# Designing a minibinder for ribosomal protein uL24

The target is the bacterial large ribosomal subunit protein uL24.

Target sequence: MLGFSLNVKKNDQVAVITGKDKGKQGKVLRILRAKGKVIIEGVNQKKKHSRPTGKNPQGGIIEIDAPIHISNVMVICPNCSKLTRIGKKFLGNGKKVRICKKCQEVIEK

Starting binder: GGSDDEVIDIVFFLIHYYGDVDDDEADRLVLEAERLVRERGIESEDEKYDTILALMEEFFAAREQ

Predicted structure:
Amino acid sequence: MLGFSLNVKKNDQVAVITGKDKGKQGKVLRILRAKGKVIIEGVNQKKKHSRPTGKNPQGGIIEIDAPIHISNVMVICPNCSKLTRIGKKFLGNGKKVRICKKCQEVIEK
Amino acid sequence: GGSDDEVIDIVFFLIHYYGDVDDDEADRLVLEAERLVRERGIESEDEKYDTILALMEEFFAAREQ
């Protein structure tokens, strides 16, 4: 019933750490919480034959960035530029923020 | 890779054309598409595509109401 608890957010820079796209990096474009997947710019690209439809009467072949499982990625900290796991920290006002576990700096959008 | 990935890929392929889909809507579309394909025993890519296209057309028609 519940979706995956994800520490990755849209616009995070991430690196693929396993699978056929290992070593690629890119920006998170979309998060699919129910399946625990993300779409990353330039990662897991797939070509599909588009058949004529009302929205695309011409058809043709297009390329999309397809979802990959979150377990295949790690966040690249914008402060220290290292691959990192994400921690959580409560600020004095009770707001919960993400922190880089390597440099301990706050990671915000 | 597997047949579940193919359904998800088709959903996002079609979202490319419909565009205005937020992450919660995408989650719901993926879950419903997987349910329909599984319940109807659909195995061919062409039938998956047609089924998911129909689902998305209904989803967006209902949203406009």

Every structure and binding outcome here is computed, and none has been measured.

## Isoleucine in place of Phe12

Binder Phe12, in helix 1, rests against target Arg30, Leu32, Ile39 and Pro67. How would binding shift with isoleucine here?

It would probably strengthen, and this design becomes the current lead. Ile12 keeps the nonpolar partners, while binder Ala26 takes over the contact with target Arg30. A compact, branched side chain may fit this hydrophobic patch better than a ring.

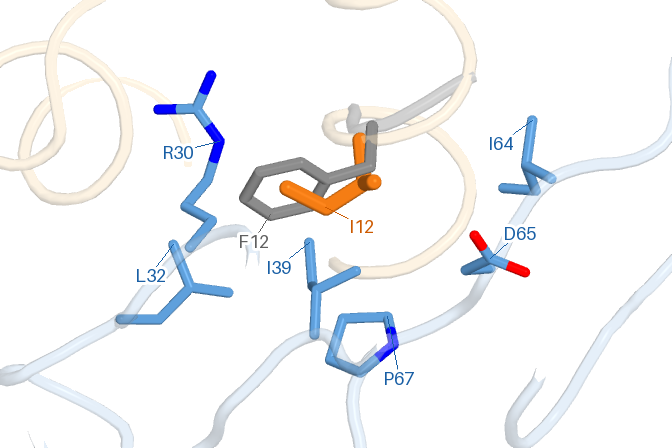
Isoleucine (orange) in place of Phe12 (gray), with target residues including Leu32, Ile39 and Pro67 in blue. In every panel, a dashed line is a polar contact in that particular model; the text counts only contacts that most of the models share.

## Methionine in place of Asp9, arginine in place of Glu57

Binder Asp9 forms a salt bridge with target Lys46; Glu57, in helix 3, has no steady target partner. Are these swaps an upgrade?

No, they are a predicted downgrade, and the current lead stays. Met9 touches target Lys46, Ile64 and Ala66 without pairing charges, and Arg57 finds no partner. Binder Ile12 loses target Leu32 and Pro67, suggesting that helix 1 sits less well.

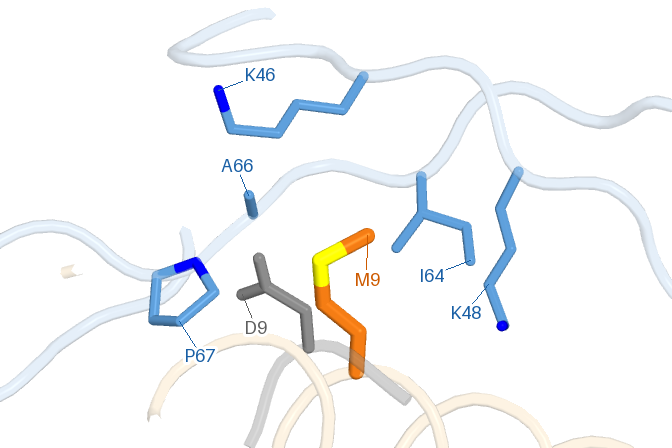
Methionine in place of Asp9, near target Lys46, Ile64 and Ala66.

## Phenylalanine in place of Ile8, arginine in place of Tyr49

Binder Ile8 nestles against target Lys35, Lys37 and Pro67, and binder Tyr49 meets target Arg51. How does this design stack up against the current lead?

It is predicted to fall far behind and is dropped. No reliable bound arrangement emerges. The ring may crowd position 8, or arginine may repel target Arg51.

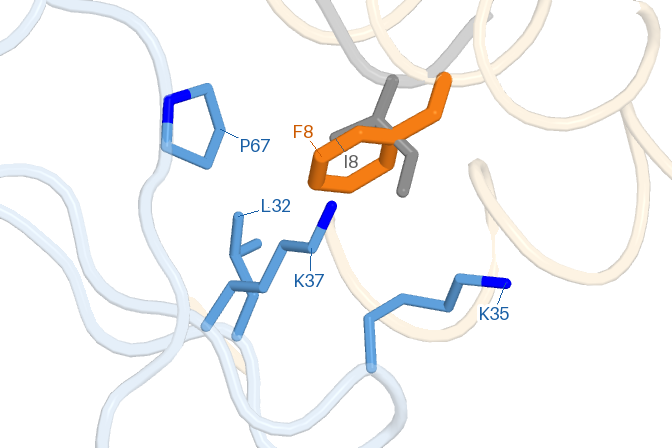
Phenylalanine in place of Ile8, near target Lys35, Lys37 and Pro67.

## Tryptophan in place of Ile12, aspartate in place of Phe13

Binder Ile12 touches target Leu32, Ile39 and Pro67; its neighbor Phe13 covers target Lys48, His49, Ser50, Ile62 and Ile64. Is this pair a gain, a loss or neutral?

A large predicted loss, so neither swap stays. The binder cannot be placed with confidence. Tryptophan may be too bulky, and burying aspartate against isoleucines is probably costly.

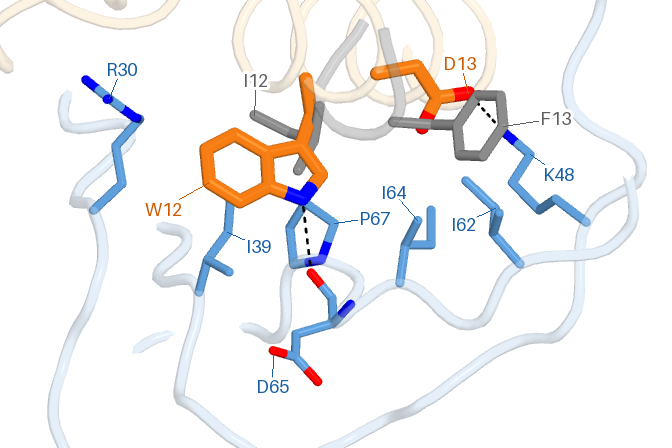
Tryptophan in place of Ile12 and aspartate in place of Phe13, near target Ile39, Ile62 and Ile64.

## Asparagine in place of Ile12, tyrosine in place of Leu53

Binder Ile12 occupies the hydrophobic patch, while Leu53, in helix 3, leans on target Thr53. Is binding preserved?

No, predicted binding falls sharply, and the design is set aside without a dependable structure. Polar asparagine probably suits the patch poorly, though the larger tyrosine could contribute.

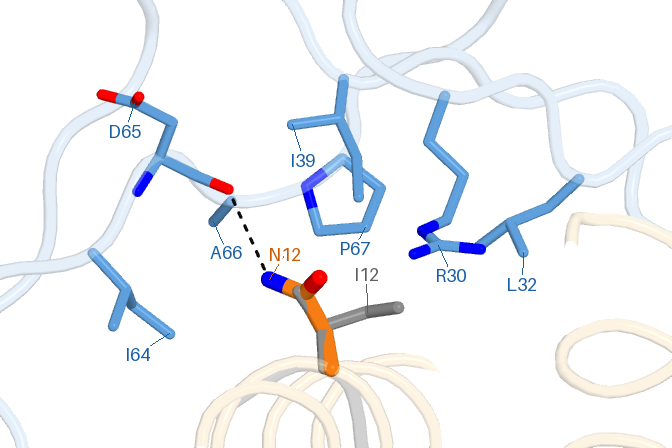
Asparagine in place of Ile12, near target Leu32, Ile39 and Pro67.

## Glutamate in place of Asp5, methionine in place of Phe13

In helix 1, Asp5 pairs with target Lys37, and Phe13 covers the surface around target Ile62 and Ile64. Would these swaps be a gain or a loss?

A predicted gain, and this becomes the current lead. Glu5 switches to target Lys46, binder Asp9 adds a bridge to target Lys48, and Met13 keeps the ring's partners except His49. Although binder Ile12 loses target Leu32, better charge pairing or methionine's flexibility may compensate.

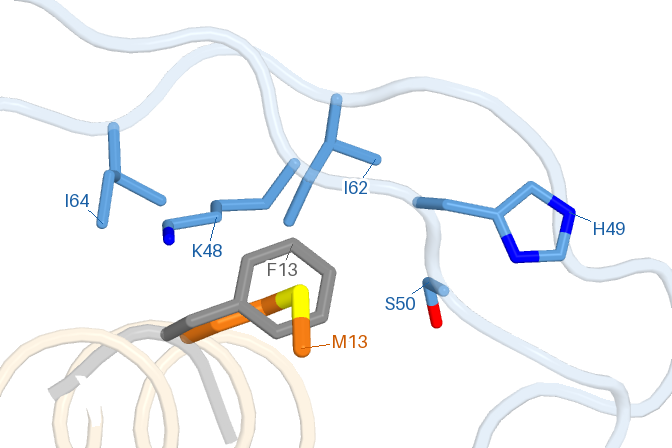
Methionine in place of Phe13, near target Lys48, Ile62 and Ile64.

## Methionine in place of Ala26, valine in place of Asp50

Binder Ala26, in helix 2, touches target Arg30; binder Asp50 bridges to target Arg51. How would binding shift?

It would likely weaken, so the current lead stands. Met26 additionally reaches target Leu32, but Val50 makes no steady contact, and binder Asp22 loses its backbone hydrogen bond to target Arg30. Either the missing charge or crowding near the loop could be responsible.

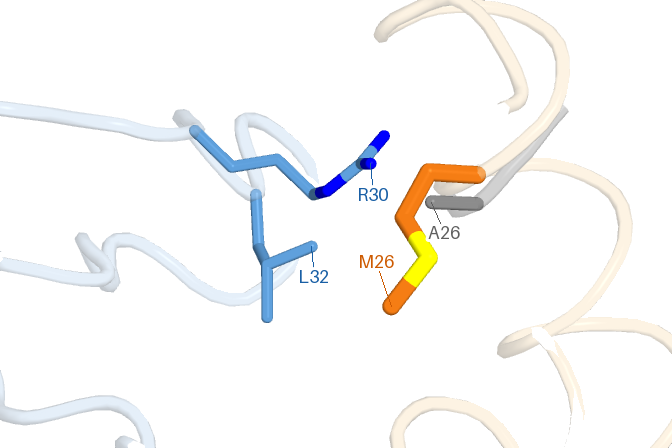
Methionine in place of Ala26, near target Arg30 and Leu32.

## Asparagine in place of Asp9, serine in place of Asp46

Binder Asp9 pairs with target Lys46 and Lys48, while binder Asp46 only grazes target Arg51. Is this design an upgrade?

No, it is a computed downgrade and is not kept. Asn9 touches target Ile64, and Ser46 hydrogen-bonds to target Arg51. Position 9's salt bridges vanish, as do those from binder Glu5 to target Lys46 and binder Asp23 to target Lys10. Removing two acids together may reduce attraction to this basic surface.

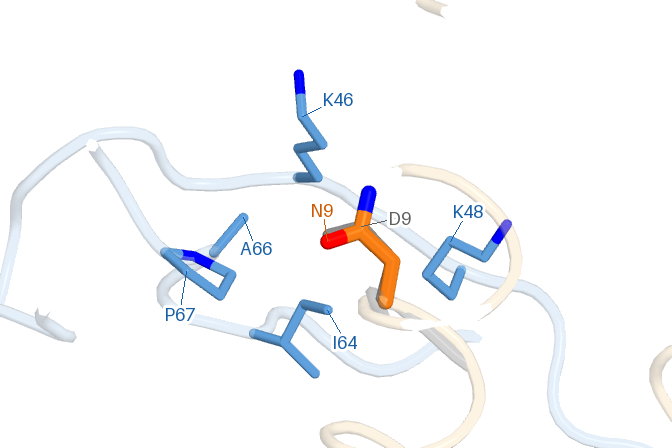
Asparagine in place of Asp9, near target Lys46, Lys48 and Ile64.

## Isoleucine in place of Tyr17, histidine in place of Tyr49

Binder Tyr17 contacts target Ser50, Asn56 and Ile62; binder Tyr49 meets target Ser50 and Arg51. How does this design compare with the current lead?

It comes out ahead in the prediction and takes over as the current lead. Ile17 retains only Ile62, His49 preserves a hydrogen bond to Arg51's backbone, and binder Asp46 gains a salt bridge to that arginine. Smaller side chains may let the helices settle better, though neither swap is tested alone.

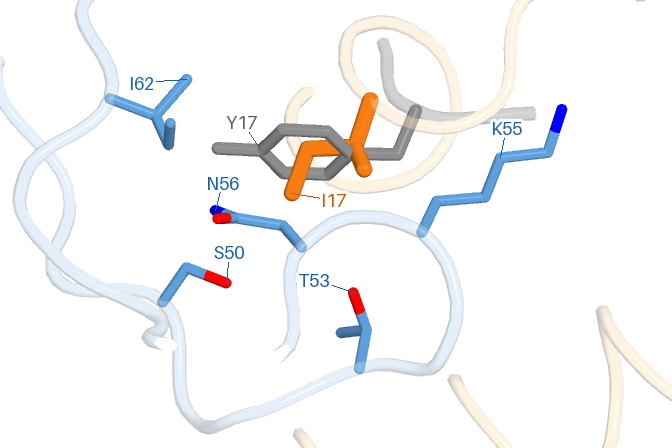
Isoleucine in place of Tyr17, near target Ser50, Asn56 and Ile62.

## Alanine in place of Asp46

Binder Asp46, in helix 3, now pairs with target Arg51. Is alanine a gain, a loss or neutral?

Neutral, as modelled, so Asp46 stays. Ala46 still touches the arginine, and binder Ile17 picks up target Lys55. The bridge may be dispensable because binder Asp50 supplies another.

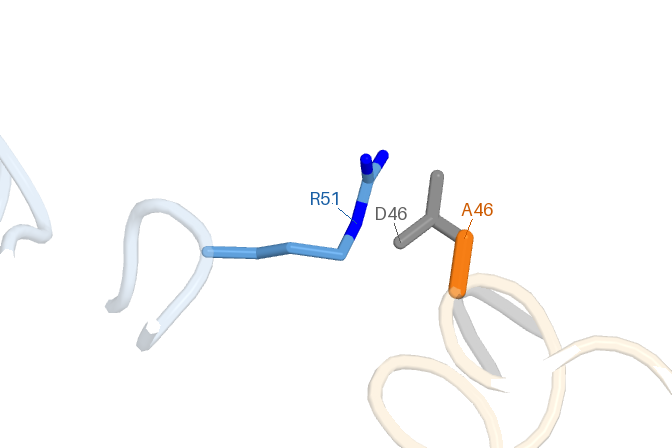
Alanine in place of Asp46, near target Arg51.

## Glycine in place of Ala33

Binder Ala33, in helix 2, has no lasting target contact. Is binding preserved with glycine?

Yes, predicted binding is essentially preserved, and the current lead remains. Gly33 also makes no contact, while binder Ile17 trades target Ile62 for Lys55. Glycine can loosen helices, but seems tolerated here.

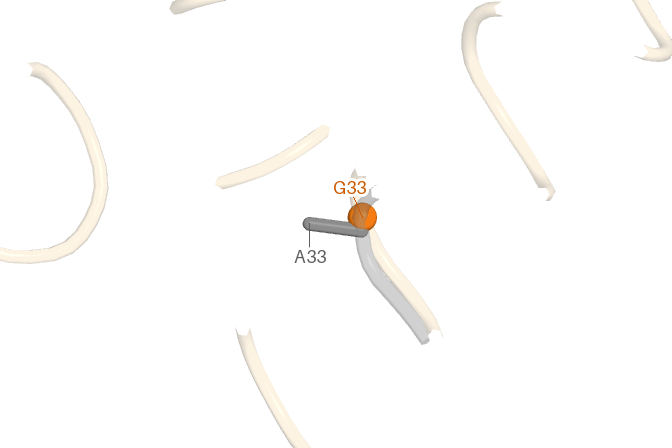
Glycine in place of Ala33, with no target residue close enough to draw.

## Glutamine in place of Val21, tryptophan in place of Asp27

The backbone of binder loop residue Val21 hydrogen-bonds to target Arg30. Binder Asp27 lies against target Leu32 and hydrogen-bonds to the backbone of Arg33 and Ala34. Would these swaps be a gain or a loss?

A large predicted loss, and both are discarded. No trustworthy complex emerges. Tryptophan is the likelier cause, since it cannot accept hydrogen bonds as aspartate does, but glutamine's effect is not separated.

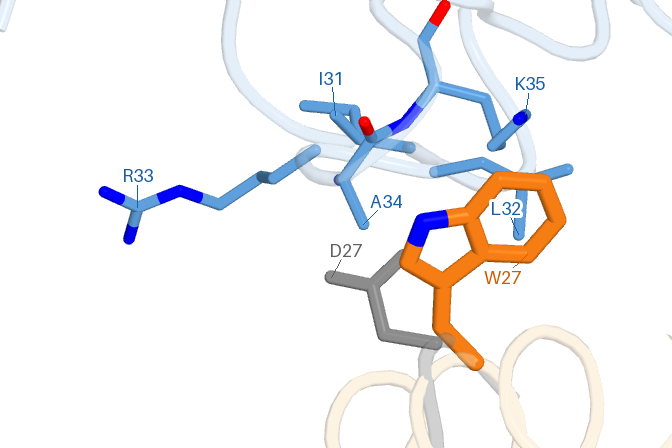
Tryptophan in place of Asp27, laid onto the earlier design's pose near target Leu32, Arg33 and Ala34.

## Asparagine in place of Asp9, lysine in place of His16

Binder Asp9 bridges to target Lys46 and touches Lys48; binder His16 rests on target Ile62. How would binding shift?

It would probably not shift, and neither swap is kept. Asn9 meets target Lys48 and Ile64, and Lys16 hydrogen-bonds to target Glu63's backbone. These contacts may offset the lost bridges to target Lys46.

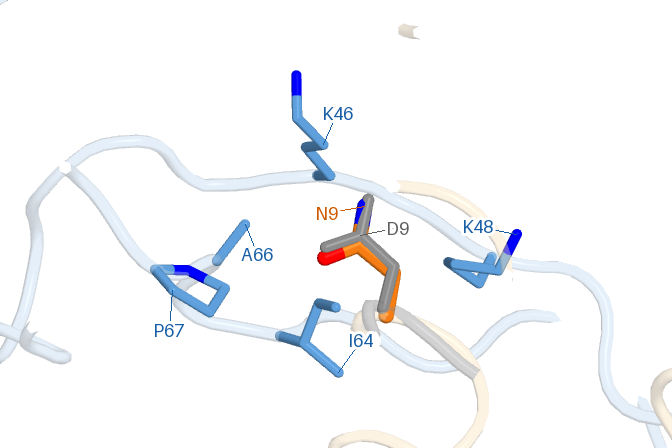
Asparagine in place of Asp9, beside target Lys46, Lys48 and Ile64.

## Isoleucine in place of Val30

Binder Val30, in helix 2, lies against target Lys35. Is isoleucine an upgrade?

No, it is a predicted sideways move, so valine stays. Ile30 also reaches target Leu32, but one extra carbon probably buries too little surface to matter.

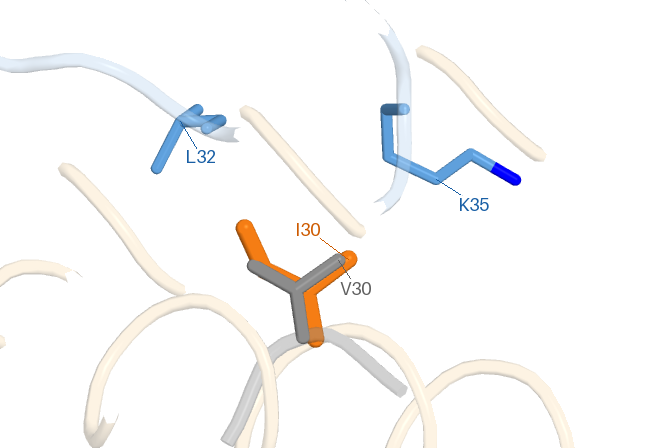
Isoleucine in place of Val30, near target Leu32 and Lys35.

## Asparagine in place of Asp9, isoleucine in place of Val30

Binder Asp9 meets target Lys46 and Lys48, and binder Val30 meets target Lys35. How does this combination stack up?

Roughly level in predicted binding, leaving the current lead unchanged. Asn9 adds target Ile64 and Ile30 adds target Leu32, while the bridges to target Lys46 disappear. Since Ile30 alone is neutral, position 9's charge appears dispensable in this setting.

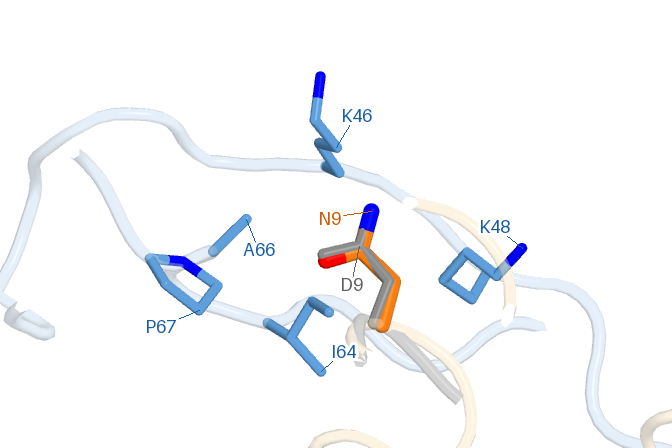
Asparagine in place of Asp9, with target Lys46, Lys48 and Ile64.

## Asparagine in place of His16, leucine in place of Tyr18

Near the end of helix 1, His16 touches target Ile62, and Tyr18 touches target Thr53 and Lys55. Is this pair a gain, a loss or neutral?

Neutral by prediction, and it is not adopted. Asn16 skims target Ile64, and Leu18 makes a backbone hydrogen bond with target Lys55. A new salt bridge from binder Asp20 to target Arg30 may balance the lost ring contacts.

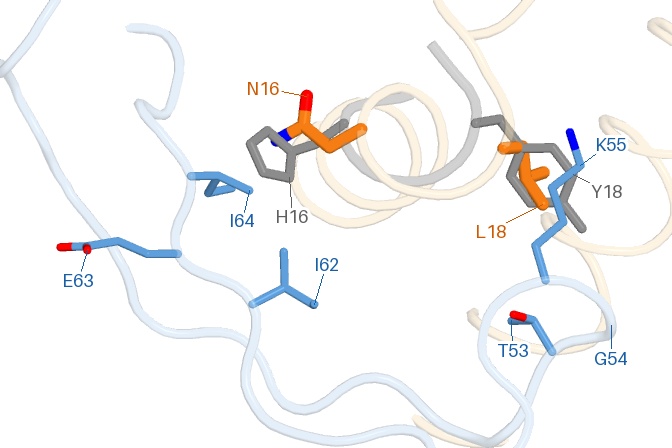
Asparagine in place of His16 and leucine in place of Tyr18, near target Thr53, Lys55 and Ile62.

## What uL24 wants from a binder

The best design carries Glu5, Ile12, Met13, Ile17 and His49, and is predicted to bind far better than the start.

Final binder: GGSDEEVIDIVIMLIHIYGDVDDDEADRLVLEAERLVRERGIESEDEKHDTILALMEEFFAAREQ

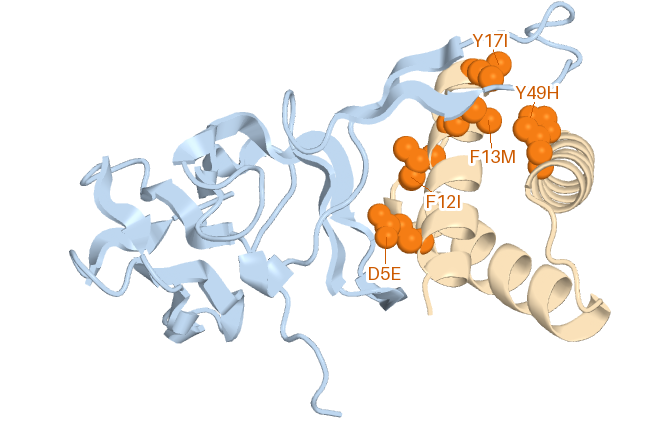
The final complex, with the target pale blue, the binder pale orange and the changed side chains as orange spheres.

The predictions favor medium-sized hydrophobic side chains along binder helix 1: Ile8 against target Lys35 and Pro67, Ile12 against target Ile39, Ile64 and Pro67, and Met13 and Ile17 around target Ile62. Only Ile12's benefit is isolated; the other retained swaps arrive in pairs.

Around this core, they favor acids facing basic residues: binder Glu5, Asp23, Glu34, Glu45 and Asp50 pair with target Lys46, Arg30, Lys35, Lys48 and Arg51, respectively. Binder Asp27 and His49 supply hydrogen bonds to the target's backbone. Binder positions 9, 16, 18, 30, 33 and 46 tolerate some swaps without predicted gain.

Paired swaps suggest avoiding a ring at binder position 8 together with arginine at 49, polar or very bulky residues at 12, charge at 13, bulk at 27, and losing the acid at 50 while enlarging 26.